Biochemist: How does a small protein grip a surface that combines greasy helical side chains, an exposed strand edge and polar loops? That is the problem posed by this GGDEF domain-containing protein from Bacteria division TA06.

The target: MNQGLHTAVVRRRLNEEVLRAERYGHFLSVLVLHVMNGDSESAGFVGAFSILRSVMRGDIRRTDHLQETRSGVLFFILPETPEEGALVVARRMQEHVGPYRVSGSGREASCQLQSRALITSYPVDGSSGDELLDNVDVLGSLVRHHGEEEIYIYSECGDAGSPR

The starting minibinder: MEELIRAAKKLGFNVIRGSEEEAFEALGLDLSEYETDDEKAQAVKEKLDEEGLDKVVIQYEIDGKPAMVAKYIDEDGEPQVNSFVQQ

This is the structural model for those sequences.
């Protein structure tokens, strides 16, 4: 996972939300959604993302946080949301992506949009925001499958090749 | 596709919806000059790219499937023209 300046806001916000979850005895989940065009290395999907991001932002609760940390990578912070709830959100976000073929500027061929979701949850997958982010990065490095909509959950990382 | 159109309106896009013929007429394009769906989509993209219009969406149908072409300035300040076709 990229840990540059673009993630500082996510890290600060997540640490704040984990402290709140700890104080009030709540669950919390992190969902990272990778949106990919075709074979994942294709150029040309740059601009469609703002519209899709707006669709996704309108389909989460006011208390949820969504930030694009780099092109095609969306971080969701889901307070008061256990692992199974994050799975529901992931499926719903993937439903916004899957129906479309998209082409970019110029004469580029259209590509089927695909997505991959990674989930870590407080407290099962970490006791701090930093730990949840580190573990979602570990999960991302372990998974190798592409294709249909895939969702990977850190608590199941011993079976990382088998989406839920 | 309605979710994309709703989101575009929320983002301030000028959304033009109509038949394929209406969309081409609105852009000053002659639909009869294009035969394949790819040629038609490309013509719309090129016309939007040439126009000084920003934050515009043209939504129409190709063979009964919803299609959308959007022109806008992205977060990096780069002009973009993208098409979406619902499967």
């Amino acid at each position: 996972m990229n840990q540059g300046l673009h993630t500082a806001v996510v890290r600060r916000r997540l640490n704040e939300e984990v402290l709140r979850a700890e104080r009030y005895g709540h669950f919390l989940s992190v969902l990272v959604l990778h949106v990919m065009n075709g074979d994942s290395e294709s150029a040309g999907f740059v601009g469609a993302f703002s519209i899709l991001r707006s669709v996704m932002r309108g389909d989460i609760r006011r208390t949820d946080h969504l930030q694009e940390t780099r092109s095609g990578v969306l971080f969701f912070i889901l307070p008061e949301t256990p692992e199974e709830g994050a799975l529901v959100v992931a499926r719903r976000m993937q439903e916004h992506v899957g129906p479309y073929r998209v082409s970019g500027s110029g004469r580029e061929a259209s590509c089927q949009l695909q997505s991959r979701a990674l989930i870590t949850s407080y407290p099962v997958d970490g006791s701090s925001g930093d730990e949840l982010l580190d573990n979602v990065d570990v999960l991302g490095s372990l998974v190798r499958h592409h294709g249909e909509e895939e969702i990977y959950i850190y608590s199941e990382c011993g079976d990382a090749g088998s989406p839920r | 596709m309605e979710e994309l159109i709703r989101a575009a309106k929320k983002l301030g896009f000028n959304v033009i919806r109509g038949s394929e013929e209406e969309a081409f007429e609105a852009l000053g394009l002659d639909l009869s000059e294009y035969e394949t769906d790819d040629e038609k989509a490309q013509a719309v993209k090129e016309k939007l790219d040439e126009e000084g219009l920003d934050k515009v969406v043209i939504q129409y149908e190709i063979d009964g499937k919803p299609a959308m072409v959007a022109k806008y300035i992205d977060e990096d300040g780069e002009p973009q023209v993208n098409s979406f076709v619902q499967q």

Structural biologist: It has to cover the grease while satisfying the polar groups. Here the binder's first helix lies against target Ile51 and Val55, and its fourth strand pairs with the target backbone between Pro99 and Ser105. All structures and binding changes we discuss are computed predictions, not observations. Each design edits the parent, meaning the best binder so far.

Biochemist: Take Gln87Phe. The binder's terminal glutamine pairs its backbone with target Pro99, rests against Arg101 and hydrogen-bonds to Gln112. Is the edit predicted to enhance affinity, reduce it or be neutral?

Structural biologist: To reduce it greatly, with no reliable placement of the binder. Phenylalanine cannot make glutamine's side-chain hydrogen bonds, and probably suits these polar neighbours poorly.

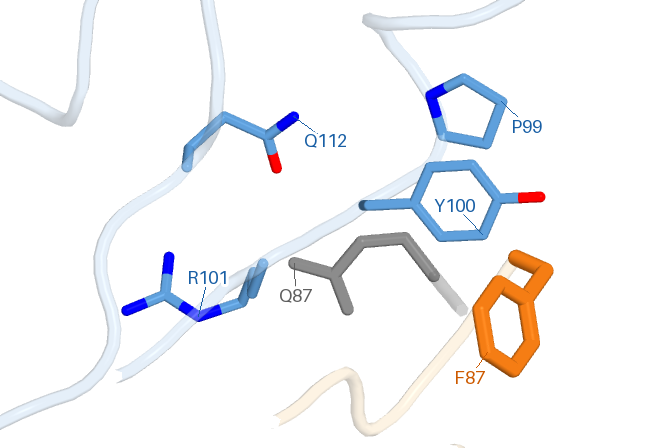
Gln87Phe laid onto the parent's pose, with the old side chain gray, the new one orange, and target Pro99, Tyr100, Arg101 and Gln112 blue. Each close-up shows one of several predicted models, with close polar atoms joined by dashes; a bond that most other predictions lack is treated as absent in the text.

Biochemist: In Leu11Asn/Asn82Leu/Gln86Leu, the helix leucine touches target Ile51 and Ser54, while the strand asparagine bonds to the Ser103 backbone and the glutamine lies against Tyr100. Is predicted binding preserved?

Structural biologist: No, it falls sharply, and the complex is uncertain. Losing a hydrophobic contact and a hydrogen bond could both matter, but the edits cannot be separated.

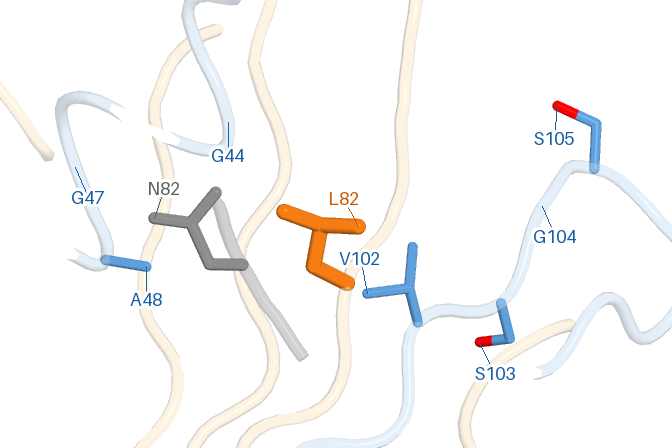
Asn82Leu near target Gly44, Ala48 and Ser103.

Biochemist: Asn82Leu/Phe84Tyr replaces that asparagine and a strand phenylalanine touching target Val102. Does it show enhanced predicted affinity over the parent?

Structural biologist: No, much diminished, without a dependable pose. Leucine gives up the amide, and tyrosine may push a hydroxyl into hydrophobic surroundings. Either could be responsible.

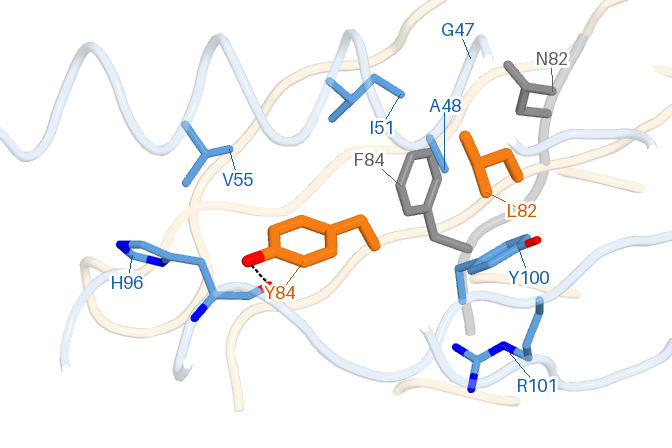
Asn82Leu/Phe84Tyr with target Ala48, Ile51, Val55 and Tyr100.

Biochemist: In the first helix, binder Leu4 contacts target Ile51 and Tyr100, and binder Ala7 contacts Val55. On the strand, Gln86 meets target Tyr100. How would you classify Leu4Ile/Ala7Gly/Gln86Glu?

Structural biologist: As strongly affinity-reducing in the prediction, which settles on no clear arrangement. Glycine and beta-branched isoleucine may weaken the helix, though the added charge could also contribute.

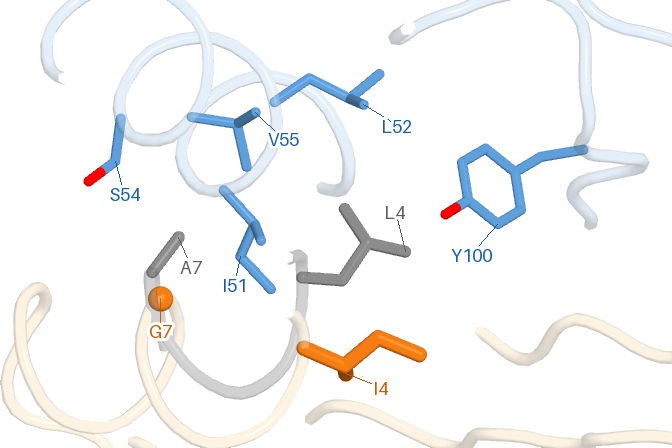
Leu4Ile and Ala7Gly laid onto the parent's pose beside target Ile51, Val55 and Tyr100.

Biochemist: Binder Val85 pairs its backbone with target Arg101. Is binding expected to survive Val85Glu?

Structural biologist: Yes, essentially unchanged, so the parent stays. The pairing persists, but the glutamate forms no salt bridge. Binder Leu11 gains target Ser50, while binder Gln42 and Glu46 lose Arg107, and binder Glu75 loses Arg53. A contact made through the backbone plausibly tolerates different side chains.

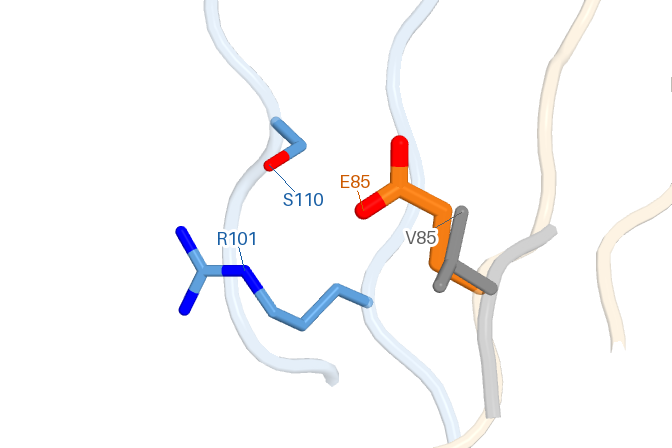
Val85Glu beside target Arg101 and Ser110.

Biochemist: Leu4Phe/Asn82Ser/Phe84Asp changes the residues facing target Ile51 and Tyr100, the Ser103 backbone, and Val102, respectively. Is computed affinity enhanced?

Structural biologist: No, it is far lower, and the binder's position is unresolved. Aspartate against a hydrophobic surface looks costly, but a bulkier helix residue and a shorter hydrogen-bond donor are suspects too.

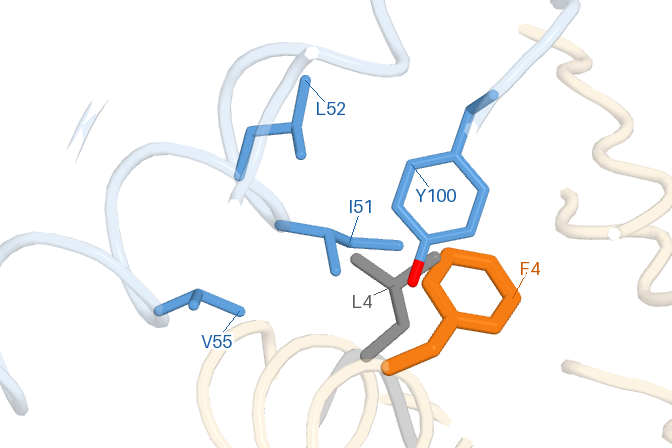
Leu4Phe laid onto the parent's pose near target Ile51, Leu52, Val55 and Tyr100.

Biochemist: Val85Ile alters the valine paired with target Arg101. Which way does the prediction go?

Structural biologist: Affinity-enhancing, and this becomes the parent. The backbone pairing remains, and binder Met68 now touches target Ile51. Isoleucine suits a strand and might settle nearby side chains, but its own contacts do not explain the gain.

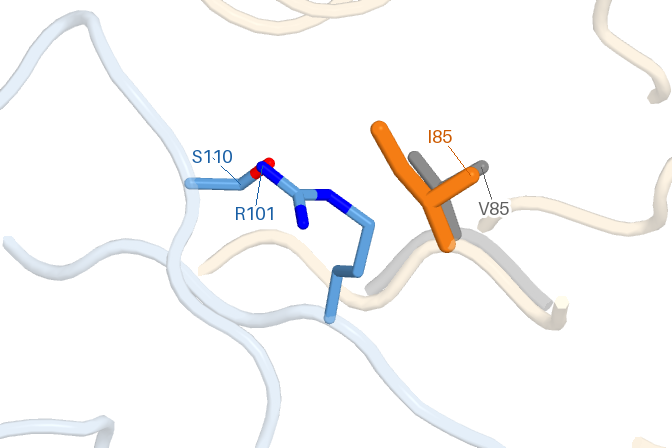
Val85Ile beside target Arg101 and Ser110.

Biochemist: Consider Glu39Gln/Val81Ala/Gln87Glu. Glu39, in the third helix, has no steady partner. Val81 bonds through its backbone to target Ser105, and Gln87 meets target Pro99 and Arg101. Is modelled binding preserved?

Structural biologist: Preserved and improved, so all three edits carry forward. Glu87 keeps those contacts and adds a salt bridge to target Arg101, and Ala81 retains the backbone bonds. Binder Gln39 grazes target Glu108, which binder Asp38 now contacts as well. The charge pair and the removal of an acid near Glu108 both make sense, though neither is isolated.

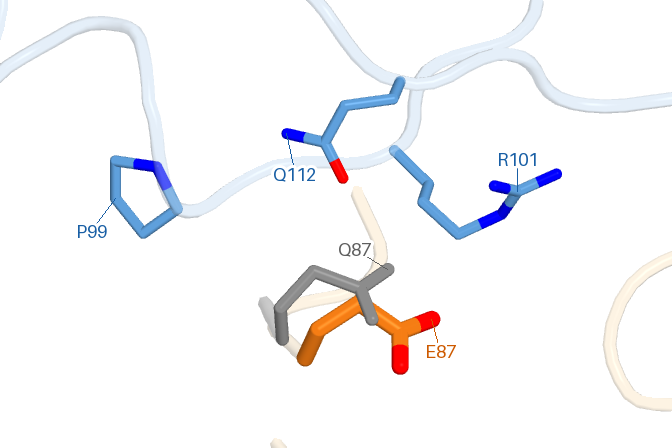
Gln87Glu with target Pro99, Arg101 and Gln112.

Biochemist: In this parent, Glu3 of the first helix leans on target Val55 and hydrogen-bonds to His96. Does Glu3Tyr raise predicted affinity?

Structural biologist: No, it lowers it greatly. The tyrosine touches target His96, but the hydrogen bond and the Val55 contact disappear. Ring contact apparently cannot replace what the flexible acid supplies.

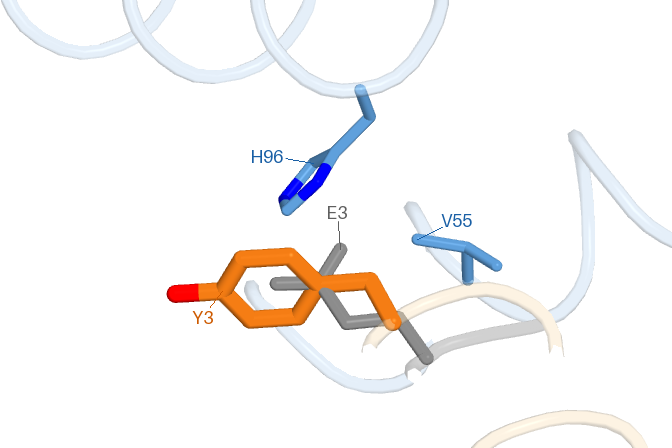
Glu3Tyr near target Val55 and His96.

Biochemist: Leu4Trp/Ala81Lys enlarges the leucine against target Ile51 and Tyr100 and the alanine paired with Ser105. What is its predicted class?

Structural biologist: Affinity-reducing, by a wide margin, with no trustworthy complex. Tryptophan may be too large for the leucine's space, although lysine could share the blame.

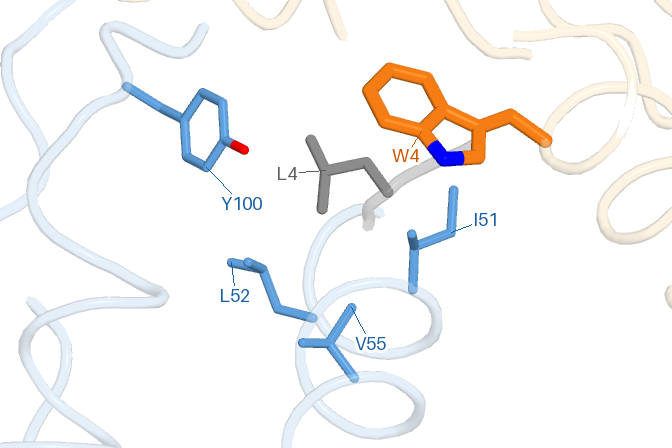
Leu4Trp laid onto the parent's pose beside target Ile51, Leu52, Val55 and Tyr100.

Biochemist: Glu3Lys/Gln80Val replaces the acid contacting target Val55 and His96, plus a strand glutamine bonded to Ser105. Does binding hold up in the prediction?

Structural biologist: No, it is heavily reduced, and the docking is doubtful. Reversing the charge and removing the amide each threaten a hydrogen bond, so the cause is ambiguous.

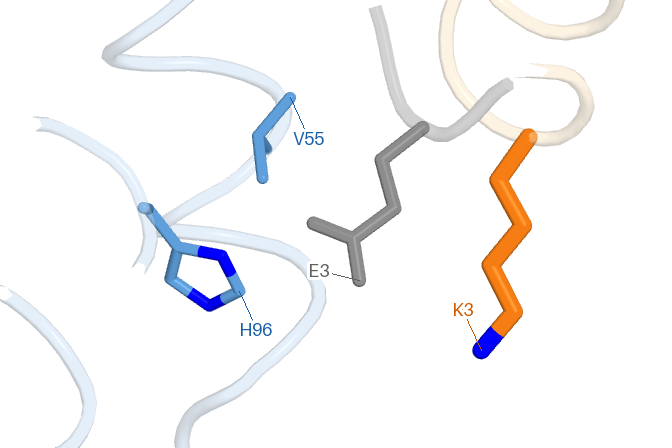
Glu3Lys laid onto the parent's pose near target Val55 and His96.

Biochemist: Glu3His puts an imidazole where the glutamate meets target Val55 and His96. Is expected affinity higher than the parent's?

Structural biologist: No, far lower. The histidine touches and bonds to target Glu95 instead. Binder Leu4 and Leu11 leave target Ile51 for His96 and Val55, respectively, while binder Asn82 gains Ile51 and binder Asp38 loses a contact with Ser110. The helix seems to shift. Tyrosine, lysine and histidine all remove the acid, which suggests it helps position this helix.

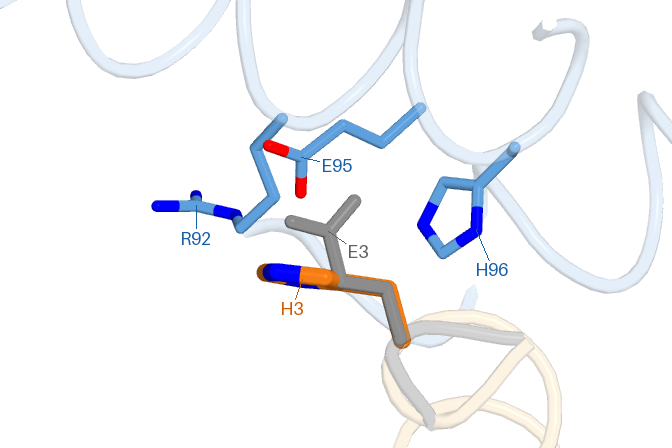
Glu3His with the old binder laid onto the new pose, beside target Arg92, Glu95 and His96.

Biochemist: Leu4Ile/Glu87Gln changes the leucine touching target Ile51 and Tyr100 and the glutamate bridging to Arg101. Where does the prediction place it?

Structural biologist: Among the strongly affinity-reducing designs. Ile4 keeps target Tyr100 but loses Ile51. Gln87 keeps its other contacts without the salt bridge, and binder Asp38 loses a contact with target Ser110. Both branching and charge may count, in unknown proportions.

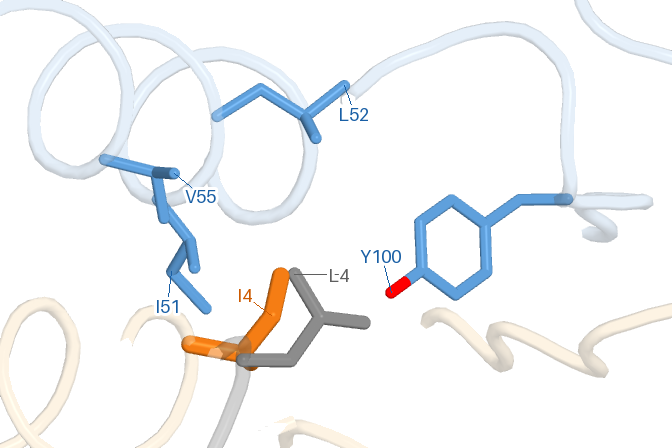
Leu4Ile with target Ile51, Leu52, Val55 and Tyr100.

Biochemist: Binder Asp38, in the third helix, lies along target Glu108, Ala109 and Ser110, hydrogen-bonding to the serine. Binder Asn82 now touches target Ala48 and bonds to its backbone. Does Asp38Lys/Asn82Tyr preserve computed binding?

Structural biologist: No, it drops steeply, and no convincing pose emerges. Lysine cannot accept hydrogen bonds as aspartate does, and tyrosine may crowd the asparagine's site. Either could upset the fit.

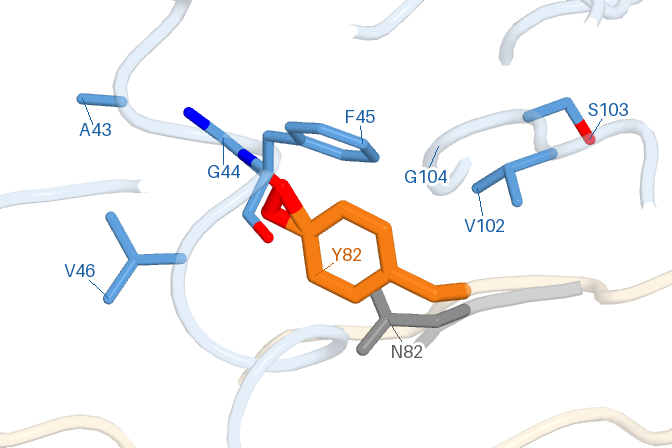
Asn82Tyr near target Gly44, Phe45, Val102 and Ser103.

Biochemist: Leu4Glu/Ala7Arg replaces the leucine against target Ile51 and Tyr100, and the alanine now against Ile51 and Ser54. Is modelled affinity enhanced?

Structural biologist: No, severely diminished, leaving the placement uncertain. Both edits bring charge onto a largely hydrophobic patch, where shedding water is probably expensive.

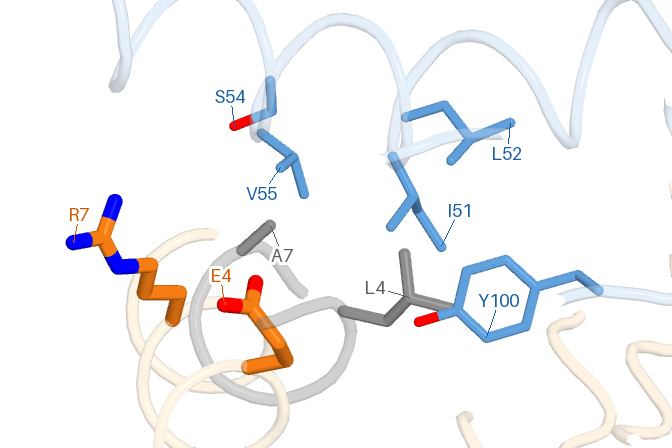
Leu4Glu/Ala7Arg laid onto the parent's pose by target Ile51, Ser54, Val55 and Tyr100.

Biochemist: Binder Gln42, in the third helix, touches target Glu108. Binder Glu75, in a loop, bridges to target Arg53, and binder Gln86 rests on Tyr100. Classify Gln42Lys/Glu75Trp/Gln86Leu.

Structural biologist: It is predicted to be strongly affinity-reducing, with no well-defined complex. Tryptophan cannot keep the salt bridge, but the Val85Glu design loses that bridge without penalty, so the cause remains unclear.

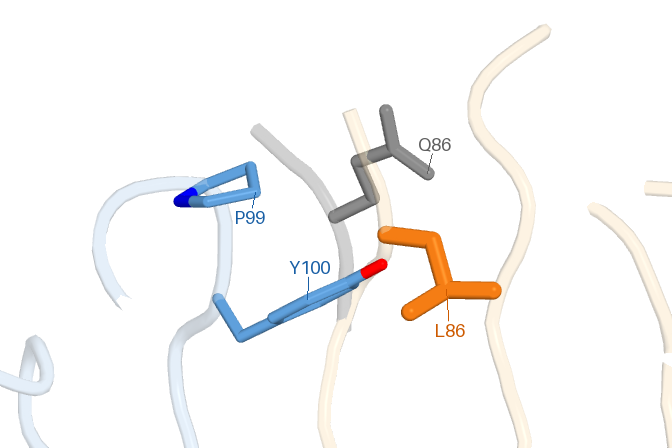
Gln86Leu laid onto the parent's pose beside target Pro99 and Tyr100.

Biochemist: Phe13Tyr/Gln86Arg changes a loop phenylalanine that only brushes target Ile51 and the glutamine against Tyr100. Is predicted binding retained?

Structural biologist: Retained and improved, making this the new parent. Tyr13 sits more fully against target Ile51, Arg86 keeps Tyr100, and binder Ser83 adds a hydrogen bond to the target Ser103 backbone. Arginine often interacts well with aromatic rings, but the gain could come from either edit.

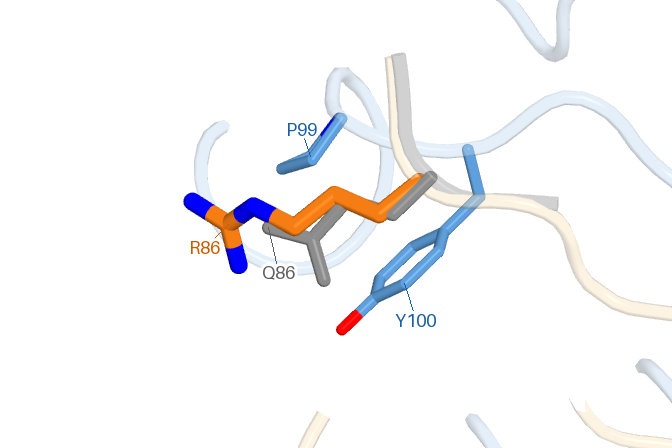
Gln86Arg beside target Pro99 and Tyr100.

Biochemist: Gln42His replaces the glutamine touching target Glu108. Does expected affinity exceed the parent's?

Structural biologist: No, it is comparable, and the parent stands. Histidine keeps that contact, while a bond from the binder Ser83 backbone to target Ser103 is lost. Either polar side chain seems adequate beside this loop.

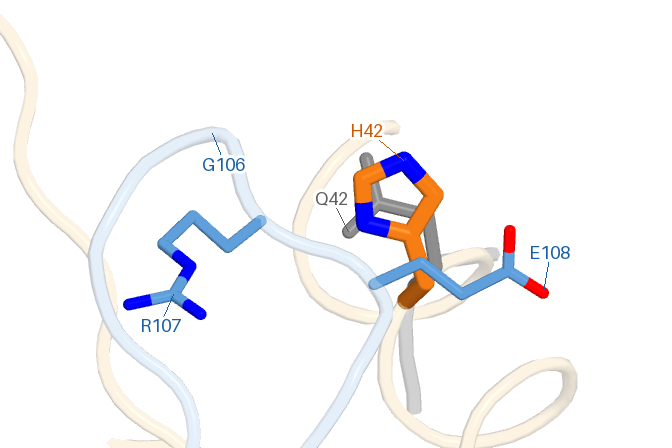
Gln42His near target Gly106, Arg107 and Glu108.

Biochemist: Which design comes out best overall?

Structural biologist: The one carrying Phe13Tyr/Glu39Gln/Val81Ala/Val85Ile/Gln86Arg/Gln87Glu. It is predicted to bind far better than the start, with a confidently modelled interface.

Its sequence: MEELIRAAKKLGYNVIRGSEEEAFEALGLDLSEYETDDQKAQAVKEKLDEEGLDKVVIQYEIDGKPAMVAKYIDEDGEPQANSFIRE

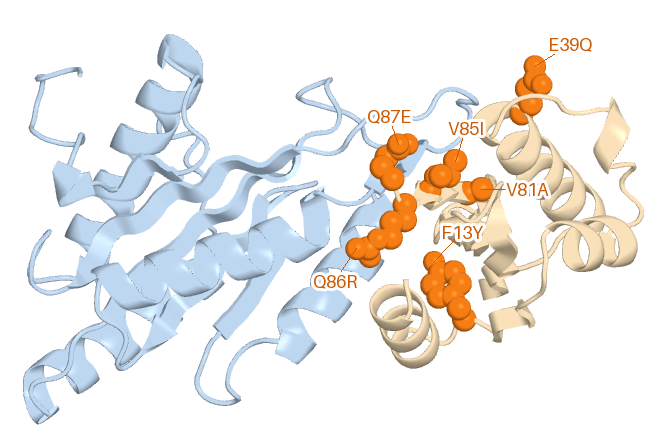
The final complex, with the target pale blue, the binder pale orange and the side chains that differ from the start as orange spheres.

Biochemist: So what does this target want from a binder?

Structural biologist: The predictions favor a strand whose backbone, at binder positions 81, 83, 85 and 87, pairs with target Ser105, Ser103, Arg101 and Pro99. Isoleucine outdoes valine at 85. The best design also offers glutamate at 87 to target Arg101 and arginine at 86 to Tyr100, though each arrives with other edits.

They also favor hydrophobic cover for the target surface around Ile51, Val55, Tyr100 and Val102, supplied by binder Leu4, Ala7, Leu11, Tyr13, Met68 and Phe84. Around it, binder Asn82 bonds to target backbone, while binder Asp38 and Lys45 hydrogen-bond to the stretch from target Ser103 to Ser110. Binder Glu3 touches target Val55 and, in the final model, bonds to Tyr100.

The clearest things to avoid are replacing binder Glu3 with an aromatic residue and putting phenylalanine at 87. Every design altering binder Leu4, Asn82 or Phe84 also fares badly in the predictions, though always with accompanying edits. The safer course is to keep their shapes and keep charge off the hydrophobic patch.